# Minibinder substitutions against a GGDEF domain-containing protein

The target was a GGDEF domain-containing protein: MSEYRPISQLPWQVTEDEFLEEARGVGPGGACCAFVIDVSIPQSARSGYAALVIAYARADEPVCIQPDGSAILLVRDGGADAGRVVARRILDQMRRLALDQTLHAAVVPIAADPATAMSDARAAAEAAAPGTIPGSGPSPG

Starting binder: SGKLKEKAEAILEEGKEEAKNIDNSPEEAKALIKDKIDEFIEVVEDDDDLDDDEKAFVVEAIGSFIAYVQDRMKKKQ

The two are predicted to dock like this:
Amino acid sequence: MSEYRPISQLPWQVTEDEFLEEARGVGPGGACCAFVIDVSIPQSARSGYAALVIAYARADEPVCIQPDGSAILLVRDGGADAGRVVARRILDQMRRLALDQTLHAAVVPIAADPATAMSDARAAAEAAAPGTIPGSGPSPG
Amino acid sequence: SGKLKEKAEAILEEGKEEAKNIDNSPEEAKALIKDKIDEFIEVVEDDDDLDDDEKAFVVEAIGSFIAYVQDRMKKKQ
């Protein structure tokens, strides 16, 4: 008997359509943070990664979960700079569970089209070294 | 390392028992989830030698626990 849940039923997430509607309302002052799960991670563990991103997101940070368990998070203000702070916060929590080296992150500012920002953030995360955030300086100490 | 899986299962089962006492409160549910995640963190931090199988097991346990809490909350369903 499987104890795993379908990724689309994880708590406190939004649908892609809901995410895009929120992002459209936010506009260019927002950003998309993507958290892509490493390809080596088996399907059975992917819902746990998704659940963790959702659990660490704040109430004003909507999360959309993609079919492979990867997460897109909406940052409402402060653009890519604020987005990198949010992504660092979440990666730091994942590091405490020794999961940061299997999670790829990237941040893209929302320009004219939130759907493009979502796609670009995912692509950038896929290309990023795990546990890092492209464009970030040294971690705050 | 074999003891890591036993500890993770114990945290999962304890968390399920504690979830029975949540009175359909999103705040209590989130607090319980964060408390149990902190317990999982302690287990992981006590073991410097996690392999990929152990990491997968821990994250599967966390996901199972959070899904269990969701099922009990009856949120939007």

Every structure and binding outcome here came from computation, not measurement.

## Helix 3 and the target surface around L99

The first variant was K55Q, in binder helix 3, where the lysine only grazed target loop residues A98 and L99. The model expected binding to rise, and this variant became the parent, the best design so far and the base for further changes. Q55 hydrogen-bonded to the A98 backbone and lay against L99, so a shorter, neutral amide probably suited this loop better.

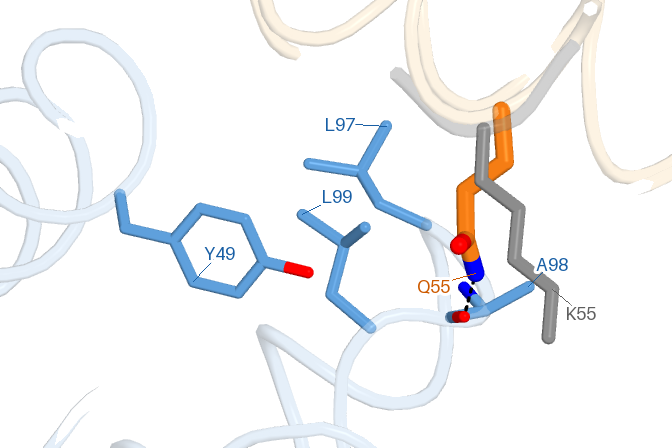
K55Q near target A98 and L99, with the old side chain gray, the new one orange and target residues blue. These views use one predicted model apiece and draw its polar contacts as dashes; the description keeps to bonds found in a majority of the models.

Next came V59L, at a helix 3 valine nestled against target A45, G48, Y49 and L99. Introducing it sharply lowered predicted affinity. Leucine kept those neighbors, but binder E60, I66 and Q70 each lost a contact, suggesting that the extra bulk displaced the helix.

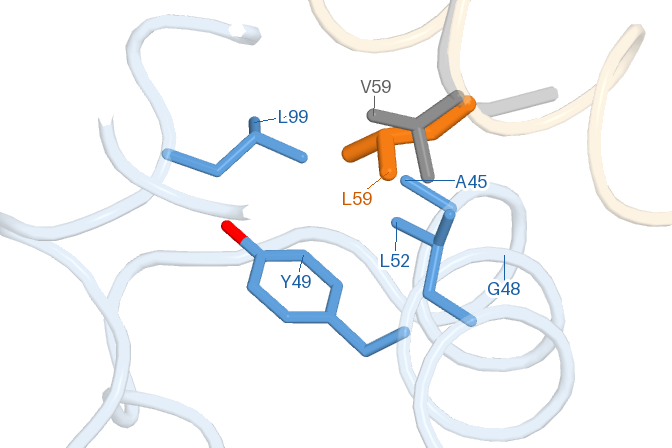
V59L with target A45, G48, Y49 and L99.

V44D+E60H+I62V changed a helix 2 valine touching target L97, a helix 3 glutamate hydrogen-bonded to target S44, and an isoleucine against target L52 and L97. Modelled affinity ended up far below the parent's. D44 lost contact, H60 lost the hydrogen bond and V62 reached only L52. Placing a charge beside leucine may have hurt, but no substitution was isolated.

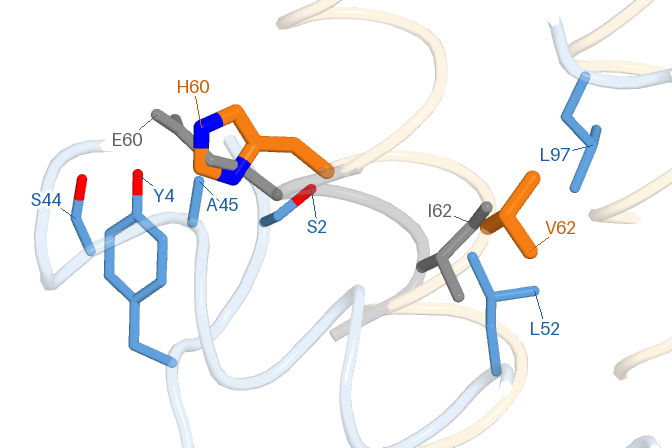
E60H and I62V with target S44, A45, L52 and L97.

## The end of helix 3

In Q70M+D71E, the original glutamine hydrogen-bonded to the backbone of target Q9 and L10, while the aspartate formed a salt bridge with target R5. The pair was predicted to enhance affinity and was carried forward. M70 settled against target P11, W12 and I54, and E71 only brushed Q9 and P11. Nonpolar packing may have outweighed the lost polar bonds, though neither change was tried alone.

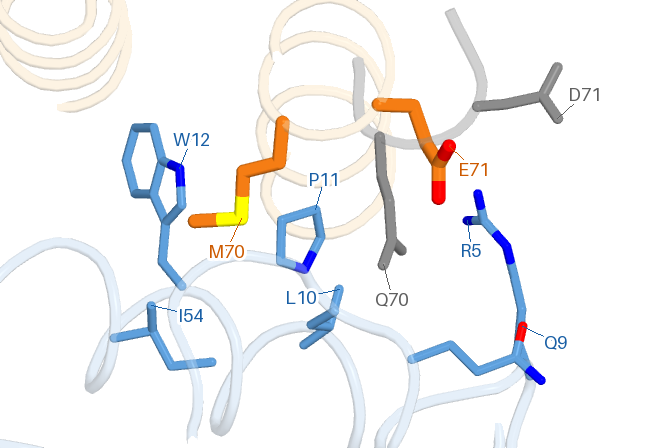
Q70M and D71E with target R5, Q9, P11, W12 and I54.

## The paired helices over target L52 and Y56

I37L altered a helix 2 residue resting on target L52 and Y56. The model expected stronger binding, making this the new parent. Leucine kept the same partners, while binder K30 lost contact with target A55 and A57. Leucine's shape may have fitted better, but the contacts did not explain the gain.

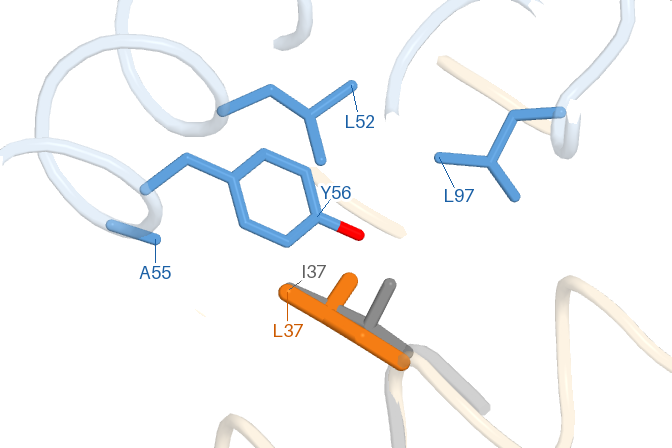
I37L with target L52 and Y56.

V59L was then tried on this parent, at the valine against target A45, G48, Y49 and L99. It cut predicted affinity steeply. L59 retained only Y49 and L99, and binder E60 stopped packing against target S44 and A45. Binder K30 gained backbone hydrogen bonds, apparently too little to offset a poor fit.

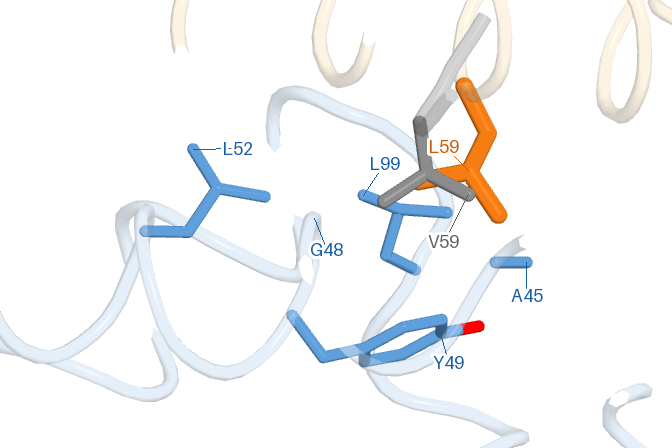
V59L with target A45, G48, Y49 and L99.

K34L+F40M+V58L involved a helix 2 lysine and a helix 3 valine without steady target contacts, plus a helix 2 phenylalanine skimming target L97. Computed affinity improved, and all three were kept. L34 lay on target Y56, M40 packed against L97 and L58 grazed it, although binder I62 lost L97. Binder K30 also hydrogen-bonded to the backbone of target A55 and A57. Broader nonpolar coverage plausibly helped, but the credit could not be divided.

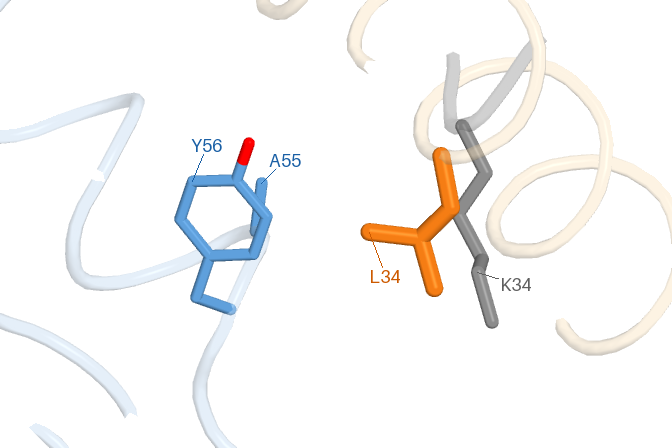
K34L with target A55 and Y56.

## The middle of helix 3

A56N+V59L+F65L combined the valine facing target G48 with two positions lacking steady target contacts. The set was predicted to reduce affinity greatly, and was dropped. N56 reached target P42, L65 made no steady contact and L59 kept valine's partners, while binder M40, I66 and M70 each lost one. V59L was the likeliest cause, given its behavior alone.

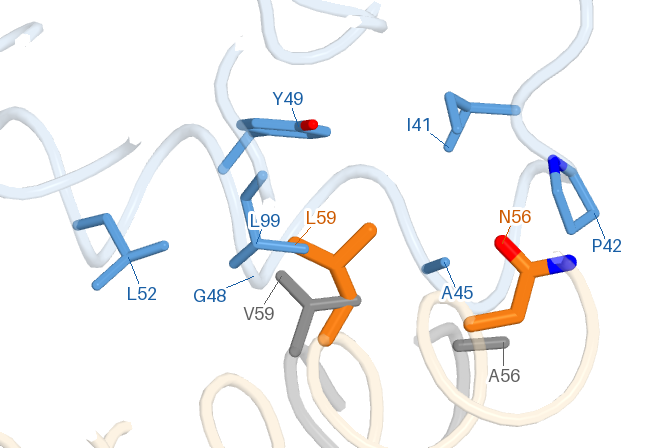
V59L and A56N with target P42, A45, G48, Y49 and L99.

A56N was then made by itself, at that same noncontacting alanine. The model expected binding to hold, and the parent stayed. Asparagine again touched target P42, so this contact seemed to add little and was unlikely to explain the preceding drop.

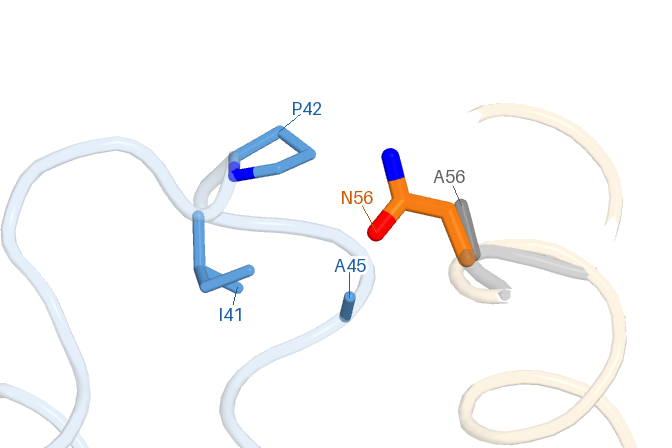
A56N with target I41, P42 and A45.

## Around target R96 and neighboring surfaces

I41F+E45K+I66V replaced a helix 2 isoleucine against target R96 and L97, the glutamate salt-bridged to R96, and a helix 3 isoleucine against target A51 and L52. Together they lowered modelled affinity substantially. F41 lost L97, V66 lost L52 and K45 had no steady partner, although binder D38 picked up R96. Reversing the charge near an arginine and thinning the leucine contacts could both have contributed.

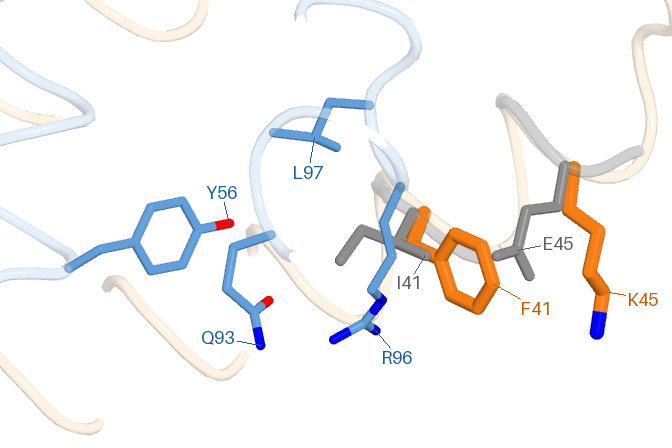
I41F and E45K with target Q93, R96 and L97.

V59L was next made alone on the current parent, whose valine still met target A45, G48, Y49 and L99. Predicted affinity fell far below the parent's. This time the contacts were unchanged, leaving crowding as a plausible but unconfirmed explanation.

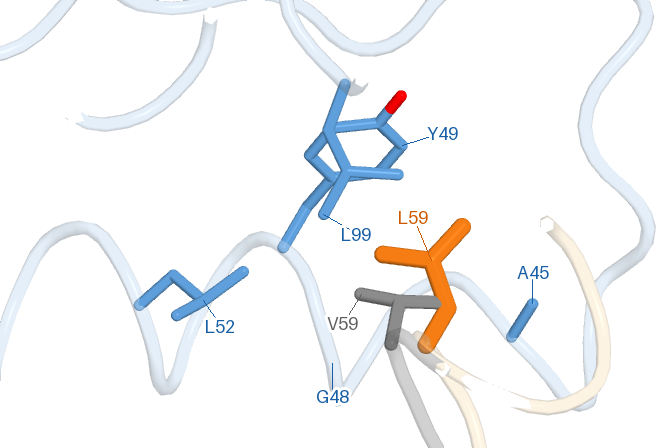
V59L with target A45, G48, Y49 and L99.

## The target's loops and the helices between them

K30I+Q55M exchanged two hydrogen-bonding residues: the helix 2 lysine bound to the backbone of target A55 and A57, and the glutamine bound to that of target A98. The pair was scored as affinity-reducing in the predictions and was not kept. I30 met target L10 and W12, and M55 stayed on target L99, but the hydrogen bonds vanished. Exposed backbone probably favored polar partners at one or both sites.

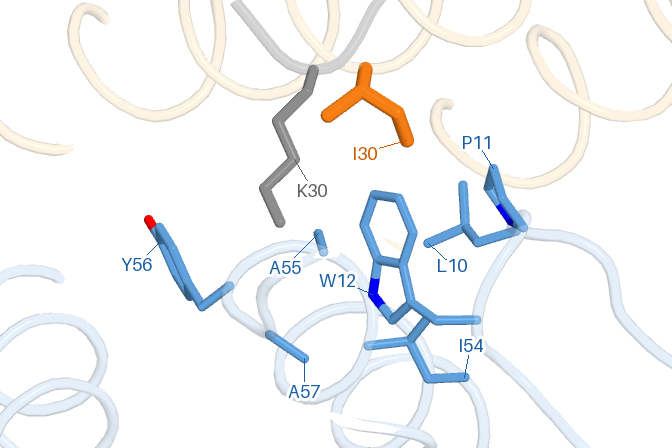
K30I with target L10, W12, A55 and A57.

A19M+V59L paired a helix 1 alanine lacking steady target contact with the valine beside target G48 and Y49. The model expected binding to fall, and the parent remained. M19 made no steady contact and L59 kept valine's neighbors, but binder I66 lost target L52 and binder M70 lost target I54. The drop was milder than with V59L alone, for no evident reason.

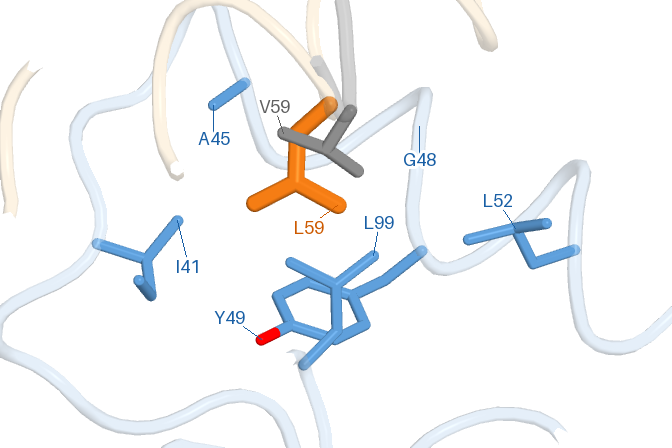
V59L with target A45, G48, Y49 and L99.

I41A+E42D+V59L changed that valine, the isoleucine against target R96 and L97, and a noncontacting helix 2 glutamate. Introducing them lowered predicted affinity, so they were discarded. A41 lost L97, L59 kept valine's partners, and binder D42 and D38 formed salt bridges with R96. Those bridges may have softened the cost of V59L.

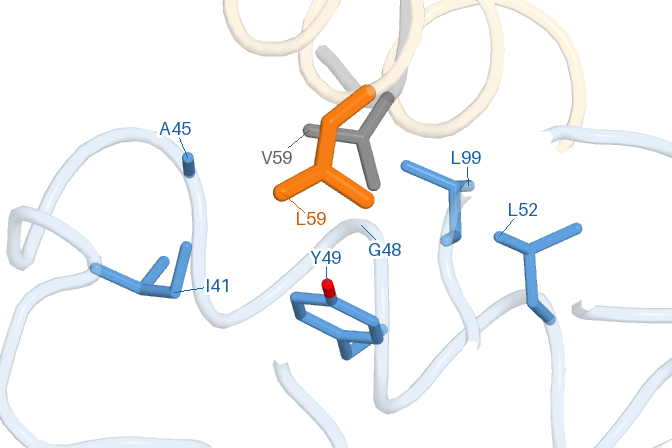
V59L with target A45, G48, Y49 and L52.

## Target L52, L97 and the edge of helix 3

V44I+I66V+E71M altered the valine on target L97, the isoleucine on target A51 and L52, and a glutamate by then without steady contact. Computed affinity was greatly diminished relative to the parent. I44 kept L97, V66 lost L52 and M71 only brushed target R5 and Q9. Binder M70 gained contacts, but M40, Q55 and V59 each lost one, suggesting that the packing had shifted unfavorably.

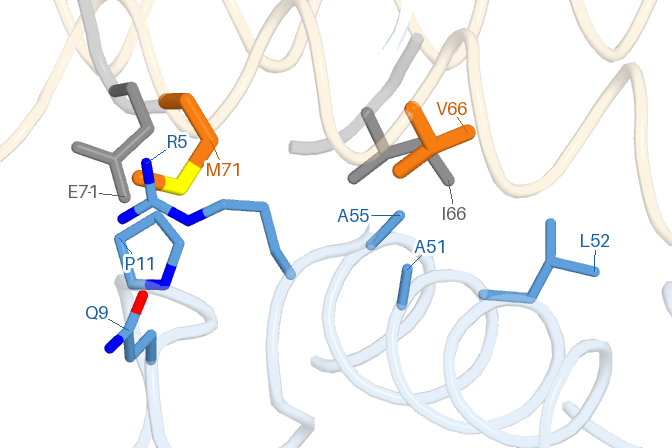
I66V and E71M with target R5, Q9, A51 and L52.

V44Y+I62G+I66V changed the valine on target L97 and both helix 3 isoleucines touching target L52. The combination was predicted to weaken binding severely. Y44 had no steady contact, G62 scarcely reached L52, and V66 met target A51 and A55 instead. Binder E60 also lost its hydrogen bond to target S44. Uncovering the leucines was a likely cost, and glycine may have destabilized the helix.

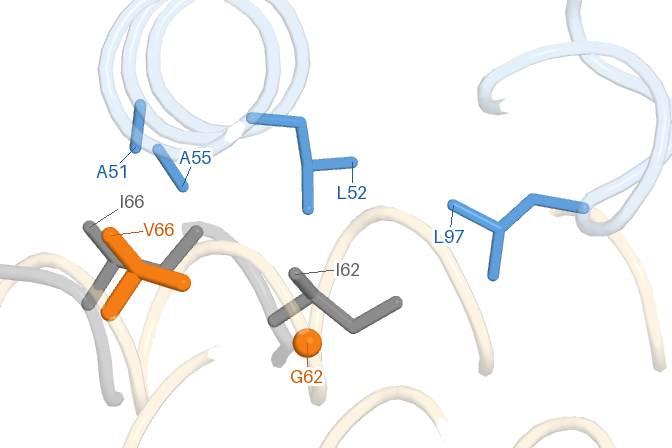
I66V and I62G with target A51, L52, A55 and L97.

A61S+S64Q changed two helix 3 residues without steady target contacts. The model expected binding to stay about the same, and the parent was retained. Neither new side chain engaged the target, which probably explained the tolerance.

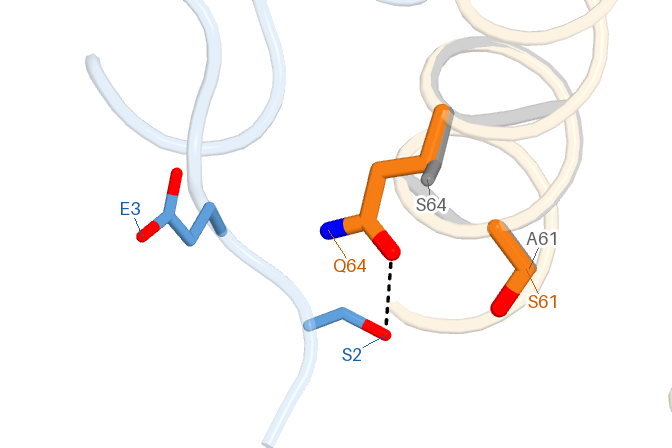
S64Q and A61S with target S2 and E3.

## What this target wants from a binder

The best design carried K34L+I37L+F40M+K55Q+V58L+Q70M+D71E, with a confidently modelled interface and predicted binding far stronger than at the start.

Final binder: SGKLKEKAEAILEEGKEEAKNIDNSPEEAKALILDKLDEMIEVVEDDDDLDDDEQAFLVEAIGSFIAYVMERMKKKQ

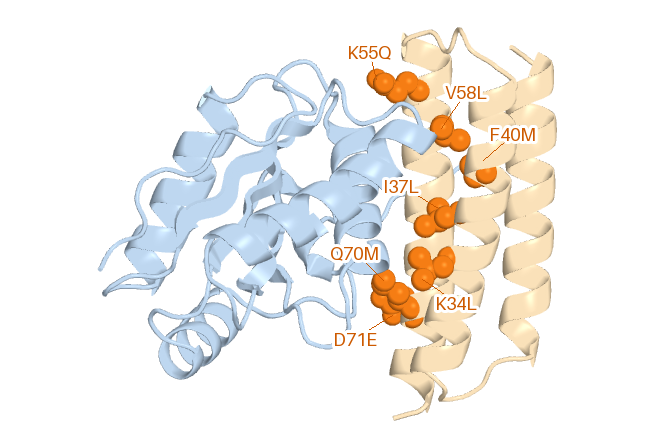
The final complex, with the target pale blue, the binder pale orange and side chains differing from the start as orange spheres.

The predictions favored a broad nonpolar face: binder L34 and L37 over target Y56; L37, I62 and I66 over target L52; M40, I41 and V44 around target L97; and M70 against target W12 and I54. Binder position 59, facing the target's small A45 and G48, favored compact valine over leucine.

Around that face, they favored polar partners: binder K30 and Q55 for the target's loop backbone, E60 for target S44, and acidic E45 for target R96. Binder positions 56, 61 and 64 tolerated the polar substitutions tried.

The predictions argued most clearly against V59L. They also disfavored variants that shortened binder I62 or I66, put aspartate or tyrosine at 44, reversed the charge at 45, or made both 30 and 55 nonpolar. Those changes were only tried in combinations, so their individual costs remained uncertain.